Student: Which surface does this nanobody cover on the transposon-transfer assisting family protein from Listeria?

Target: MNLFTIEEQHLICIFDTFTRAHLLTDMRICLPYIENNELKSIMLDVIKKIEMIDDGIFDVLPLDFANYYNKEME

Starting nanobody: QVQLVQSGGGLVQAGGSLRLSCAASVRSFRFYDFGWYRQAPGKQRELVADINTDDITNYADSGKGRFTISRDNAKNTVYLQMNRLKPEDTAVYYCHARLVIRPGDEAWGQGTQVTVSS

Predicted structure:
Amino acid sequence: MNLFTIEEQHLICIFDTFTRAHLLTDMRICLPYIENNELKSIMLDVIKKIEMIDDGIFDVLPLDFANYYNKEME
Amino acid sequence: QVQLVQSGGGLVQAGGSLRLSCAASVRSFRFYDFGWYRQAPGKQRELVADINTDDITNYADSGKGRFTISRDNAKNTVYLQMNRLKPEDTAVYYCHARLVIRPGDEAWGQGTQVTVSS
């Protein structure tokens, strides 16, 4: 089961997903640097999805996209 | 850290064409601005062309009208098409990537030599 779209997964892999609070804080800090409307919308959708779940659900989400998908892209 | 692997350089006669390629092995490719820079011996590295996340391009005067930057999000690759090459285009060409959401997070390719003989 995957809560996030492919585009959202590509965004999430840039961030440290250790805790829900750290991820939300980092994304909110980075949001003003995004000028592209489509990319900004992707970030906002991720923030909203993460805001709507509690820490317990977050802690069991499979958010470890970066290492696995980087190898498969090549 | 993003790795940029360049190819496509070499020796060409004046008036010829070359296409430089820069493959970026990252899933987050869409979240980067890319550019091409060049450096001739004894000179400062200078911008040649850049392309942002909206595919808006910018060109230095030295290559405007002759050079085209493009990106292929499906192949995670950035290109520089160089037409009507001149001896003064001789330099090491570098691709550059910068993550838009974290501006200090940038990377450079290894460089590729372009040599234009008269």

Tutor: A largely helical patch, where the target's Leu11, Ile14, Phe15, Ile34 and Leu39 form a hydrophobic surface bordered by Glu7, His10, Asn36 and Glu38. Numbering runs sequentially along each chain, without an antibody scheme. Every structure and outcome here is computed, not measured. Each mutant is compared with the parent, the best design so far.

Student: What happens with tyrosine in place of the nanobody's Phe31 and valine in place of Arg102?

Tutor: The mutant is predicted to bind worse. In the parent, Phe31 rests against the target's Leu11, Ile14 and Leu39, and Arg102 hydrogen-bonds to the backbone of Ile14. Valine's side chain cannot make that bond, but the mutant has no reliable pose, so either swap could be responsible.

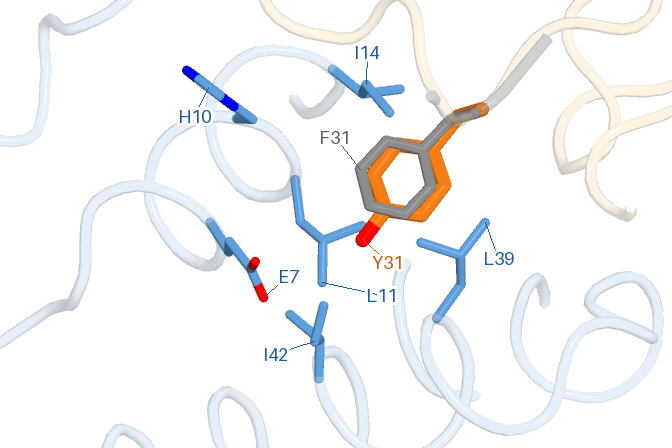
Tyrosine in place of Phe31 near the target's Leu11, Ile14 and Leu39, with the old side chain gray, the new one orange and target residues blue. In every panel, a dashed line is a polar contact in that particular model; only those that persist from model to model count as bonds in the text.

Student: And valine in place of Arg102 with asparagine in place of Asp105?

Tutor: That is a predicted loss, again without a dependable pose. Asp105 has no lasting contact with the target, so suspicion falls on removing the arginine, which both mutants share.

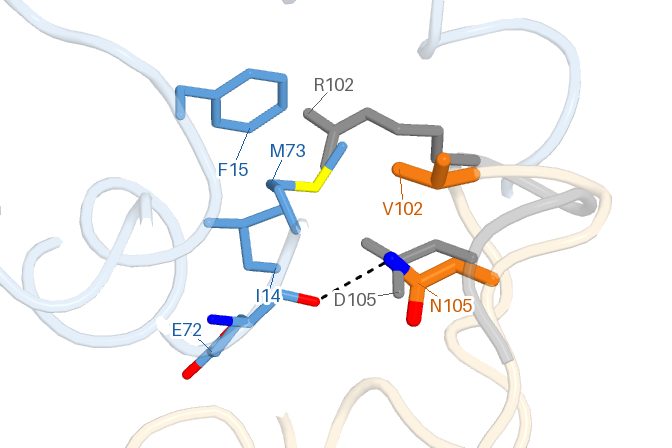
Valine in place of Arg102 and asparagine in place of Asp105, with the target's Ile14, Phe15, Glu72 and Met73.

Student: Leucine in place of Thr53 and methionine in place of Leu99?

Tutor: The modelled interaction gets much weaker. Thr53 lies against the target's Leu39, and Leu99 against Ile14. Both replacements are hydrophobic and seem compatible with those partners, so the old contacts don't explain the drop, and the new ones are uncertain.

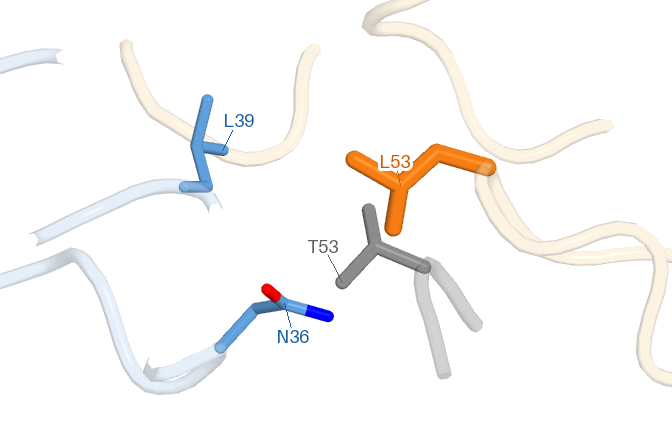
Leucine in place of Thr53, with the target's Asn36 and Leu39.

Student: What about tryptophan in place of Thr53 and glycine in place of Arg102?

Tutor: These swaps are expected to hurt. Tryptophan may crowd the target's Leu39, while glycine removes the side chain reaching toward Ile14 and could loosen CDR3. With no trustworthy pose, both are inferences.

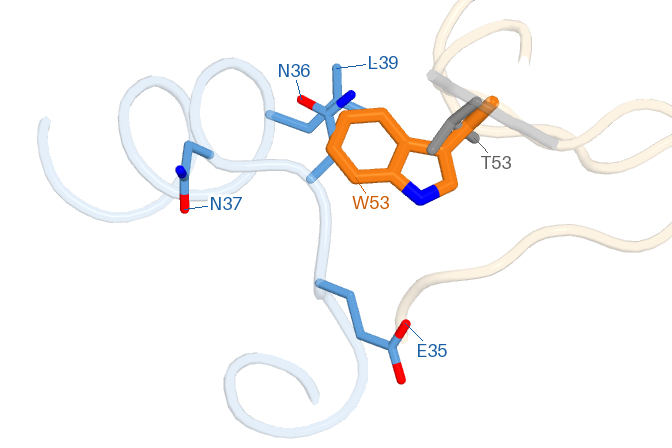
Tryptophan in place of Thr53, laid onto the parent's pose near the target's Asn36 and Leu39.

Student: Isoleucine in place of Val26 and serine in place of Asp54?

Tutor: The pair is predicted to be harmless, with no real gain, so the parent stays. Neither residue at nanobody position 26 holds a steady contact. The pose shifts, and serine no longer packs against the target's Asn36 but keeps the hydrogen bond to it, suggesting that this bond needs no charge.

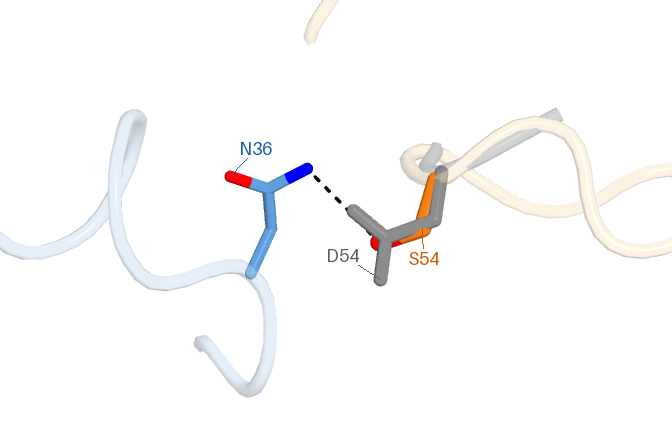
Serine in place of Asp54, with the target's Asn36.

Student: Aspartate in place of Arg27 and tyrosine in place of Ile101?

Tutor: Predicted binding gets worse, and the pose is unresolved. Arg27 contacts the target's His10 and Met73, with a backbone hydrogen bond to His10. Ile101 nestles among Ile14, Phe15, Cys30 and Ile34. Aspartate brings negative charge toward an acidic protein, and tyrosine may fit that hydrophobic cluster poorly.

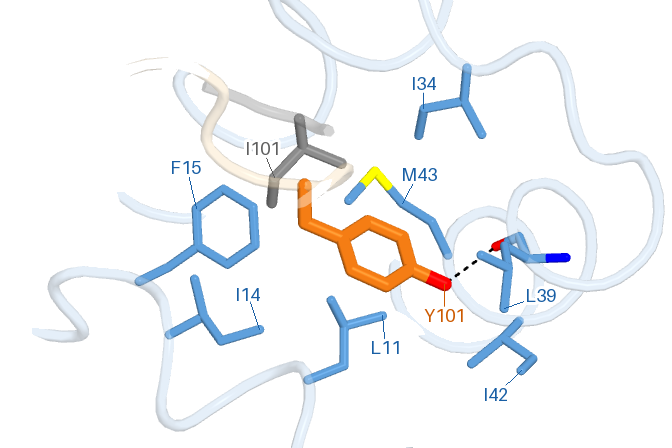
Tyrosine in place of Ile101, with the target's Ile14, Phe15 and Ile34.

Student: Suppose serine goes in place of both Thr53 and Arg102.

Tutor: That is predicted to be harmful. Serine lacks threonine's methyl group, which may help cover the target's Leu39, and is probably too short to replace arginine's bond to Ile14. No firm pose emerges to separate those possibilities.

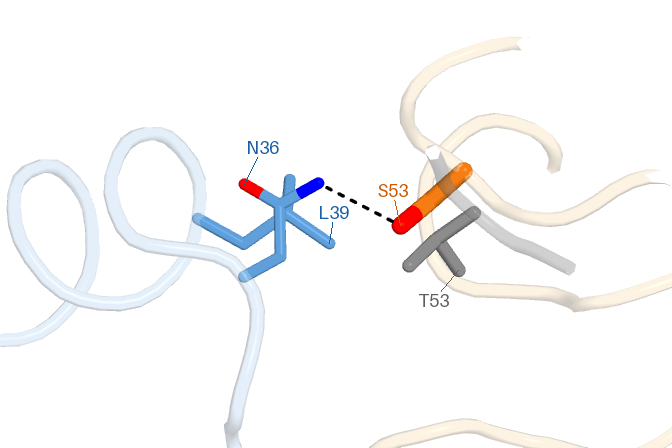
Serine in place of Thr53, with the target's Asn36 and Leu39.

Student: Leucine in place of Phe31 and valine in place of Ile101?

Tutor: The modelled interaction weakens, and its geometry is uncertain. Both original residues touch the target's Ile14 and its hydrophobic neighbours. Shrinking them together may leave that surface poorly filled.

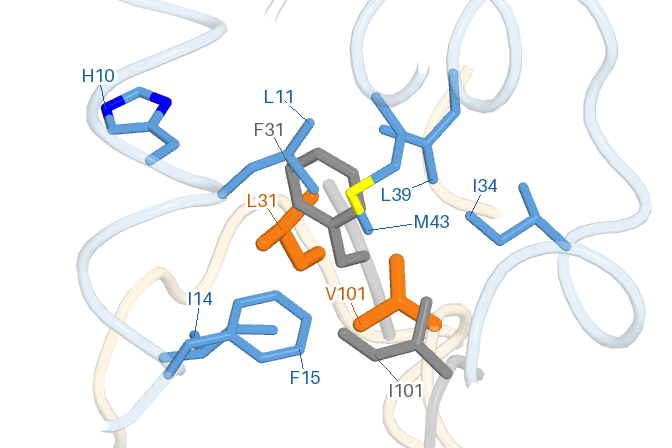
Valine in place of Ile101 and leucine in place of Phe31, with the target's Leu11, Ile14, Phe15 and Leu39.

Student: Tyrosine in place of Arg30 and leucine in place of Ile101?

Tutor: This is a large predicted loss, with no convincing pose. Arg30 forms salt bridges with the target's Glu7 and Glu38 and leans on Leu39. Neutral tyrosine cannot supply those bridges. Leucine matches isoleucine's size but branches differently, which could also matter.

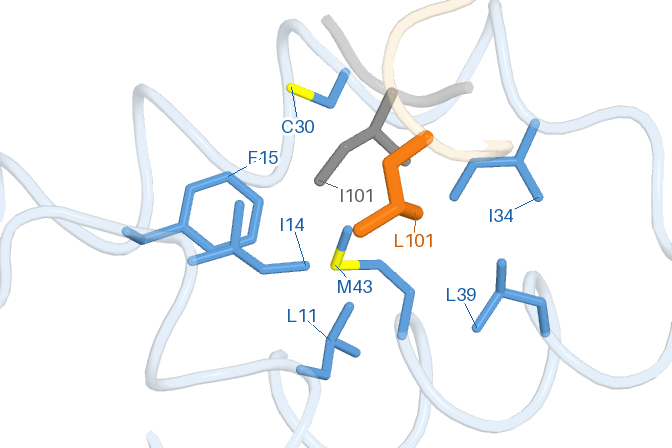
Leucine in place of Ile101, with the target's Ile14, Phe15, Cys30 and Ile34.

Student: How about tryptophan in place of Ser28 and methionine in place of Ile101?

Tutor: The mutant is expected to bind worse. Little Ser28 sits against the target's Ile14, where tryptophan may lack room, and flexible methionine may fill isoleucine's site less snugly. The pose is too uncertain to check either idea.

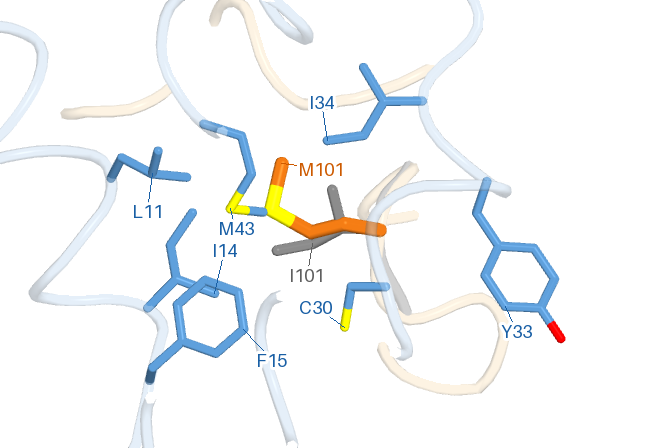
Methionine in place of Ile101, with the target's Ile14, Phe15, Cys30 and Ile34.

Student: Serine in place of Arg30 and glycine in place of Asp54?

Tutor: Together they are predicted to hurt. No settled pose shows what replaces the old contacts, but serine cannot form salt bridges with the target's Glu7 and Glu38, and glycine has no side chain to offer Asn36.

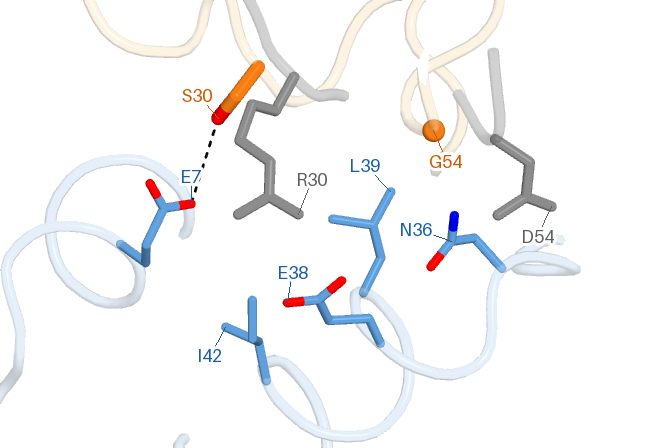
Serine in place of Arg30 and glycine in place of Asp54, with the target's Glu7, Asn36 and Glu38.

Student: Lysine in place of Arg30 and phenylalanine in place of Arg102?

Tutor: The nanobody is predicted to bind far worse, with no clear placement. Lysine keeps the charge, but may span the target's two glutamates less well than arginine's broad tip. Phenylalanine's ring cannot replace the hydrogen bond to Ile14, so lysine cannot be blamed alone.

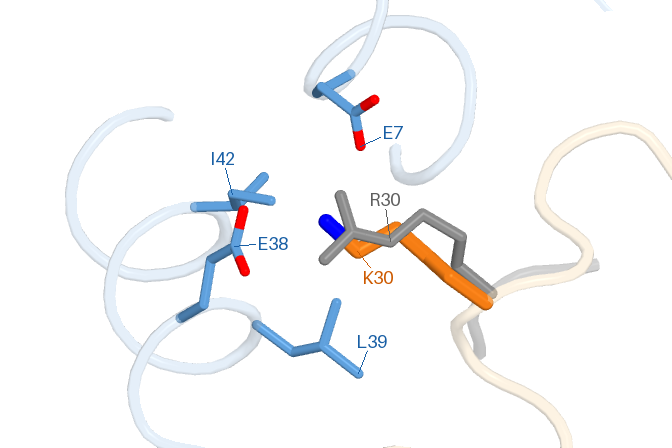
Lysine in place of Arg30, laid onto the parent's pose near the target's Glu7 and Glu38.

Student: And asparagine in place of both Leu99 and Asp105?

Tutor: That is a predicted gain, and this mutant becomes the parent. Asn99 only grazes the target's Ile14 and Met73, while Asn105 now rests on Met73. Elsewhere, Phe31 picks up the target's His10, Ile101 reaches Leu11, and Thr53 hydrogen-bonds to Asn36. Removing a negative charge may suit this acidic target, though Asn105 also appears in the earlier loss with Val102, and neither swap is tested alone.

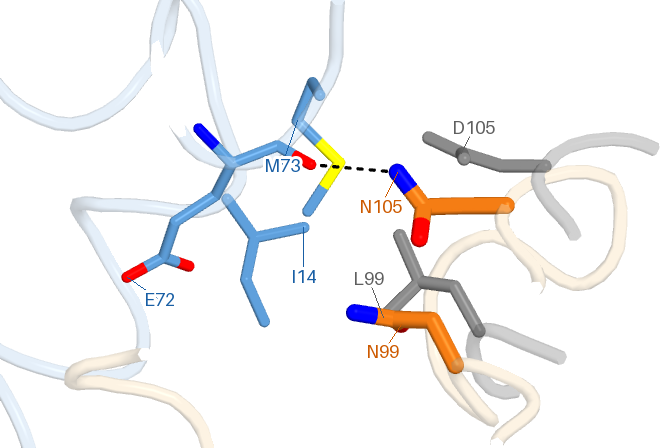
Asparagine in place of Leu99 and Asp105, with the target's Ile14, Glu72 and Met73.

Student: On that parent, tyrosine in place of Phe31 and threonine in place of Glu106?

Tutor: The modelled interaction gets stronger, so both are carried forward. Tyr31 keeps the ring's contacts with the target's His10, Leu11, Ile14 and Leu39 and adds a hydrogen bond to the backbone of Glu7. Position 106 makes no steady contact either way, though shedding its charge could contribute. The earlier loss with Tyr31 may therefore reflect Val102 or the different parent.

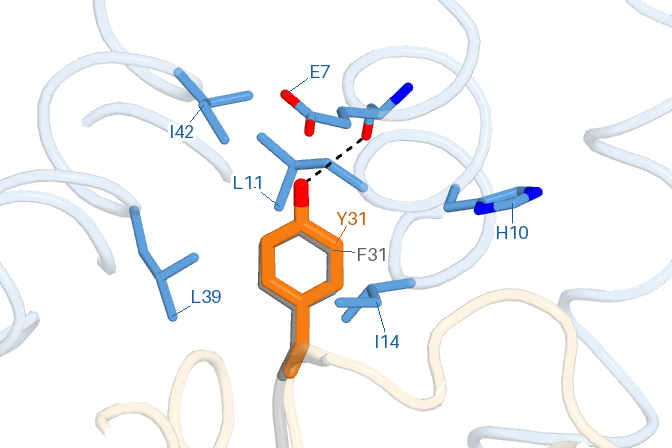
Tyrosine in place of Phe31, with the target's Glu7, His10, Leu11, Ile14 and Leu39.

Student: Lysine in place of Arg102 and arginine in place of Asn105?

Tutor: These are expected to help, giving a new parent. By now Arg102 forms a salt bridge with the target's Asp26 and lies against Ile14, Phe15 and Met73. Lysine keeps all that except Met73, and adds Cys30. Arg105 trades asparagine's contacts with Met73 and the Glu72 backbone for a salt bridge to Glu72 and a hydrogen bond to the Ile14 backbone. The nanobody's Gln1 gains a backbone bond to Glu72, while Val2 and Arg27 lose theirs. Pairing both acids plausibly explains the gain.

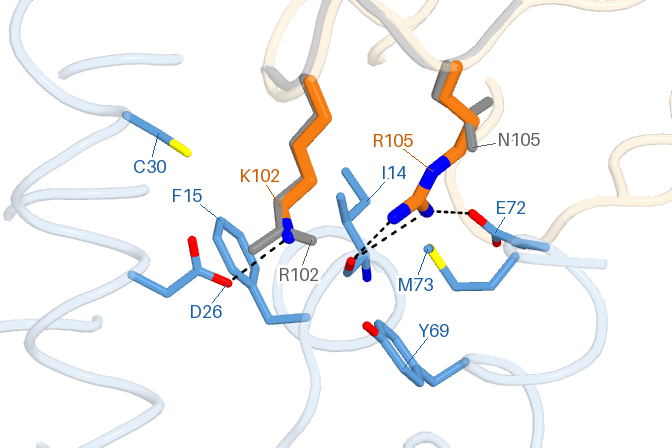
Lysine in place of Arg102 and arginine in place of Asn105, with the target's Ile14, Phe15, Asp26 and Glu72.

Student: Leucine in place of Tyr31 and glycine in place of Thr53?

Tutor: They are predicted to be very harmful, so the parent stands. The pose becomes unreliable, but leucine lacks the ring and hydroxyl that engage the target around Leu11 and Glu7, and glycine lacks threonine's side chain for Asn36 and Leu39.

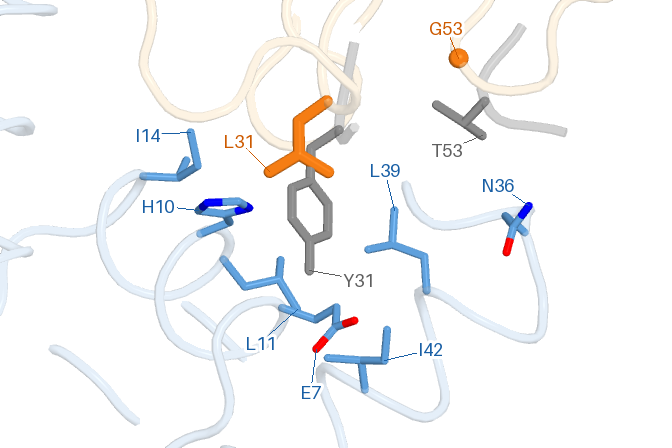
Leucine in place of Tyr31 and glycine in place of Thr53, with the target's Glu7, Leu11, Asn36 and Leu39.

Student: Which design comes out best overall?

Tutor: The one carrying Tyr31, Asn99, Lys102, Arg105 and Thr106. It is predicted to bind far better than the starting nanobody, with moderate confidence in the modelled interface.

Final nanobody: QVQLVQSGGGLVQAGGSLRLSCAASVRSFRYYDFGWYRQAPGKQRELVADINTDDITNYADSGKGRFTISRDNAKNTVYLQMNRLKPEDTAVYYCHARNVIKPGRTAWGQGTQVTVSS

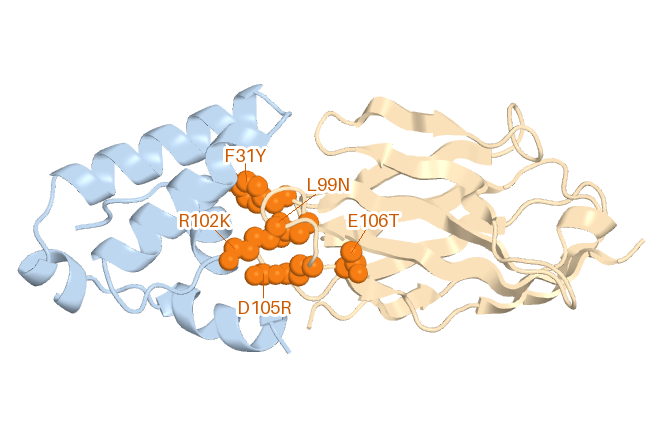
The final complex, with the target pale blue, the nanobody pale orange and side chains that differ from the start as orange spheres.

Student: So what does this target want from a binder?

Tutor: The predictions favor a well-fitted hydrophobic centre with positive and polar groups around it. Tyrosine at nanobody position 31 and isoleucine at 101 cover the target's Leu11, Ile14 and their neighbours. Arg30 pairs with Glu38, lysine or arginine at 102 with Asp26, and Arg105 with Glu72. Arg27 engages His10 and Tyr68, while Thr53 and a small hydrogen-bonding residue at 54 meet Asn36.

Because the swaps come in pairs, the cautions are tentative. The predictions disfavor uncharged residues at 30 or 102, leucine at 31, an acid at 27, bulk at 28, and replacing Thr53 or Ile101. Even lysine at 30, or leucine or valine at 101, appears only in predicted losses.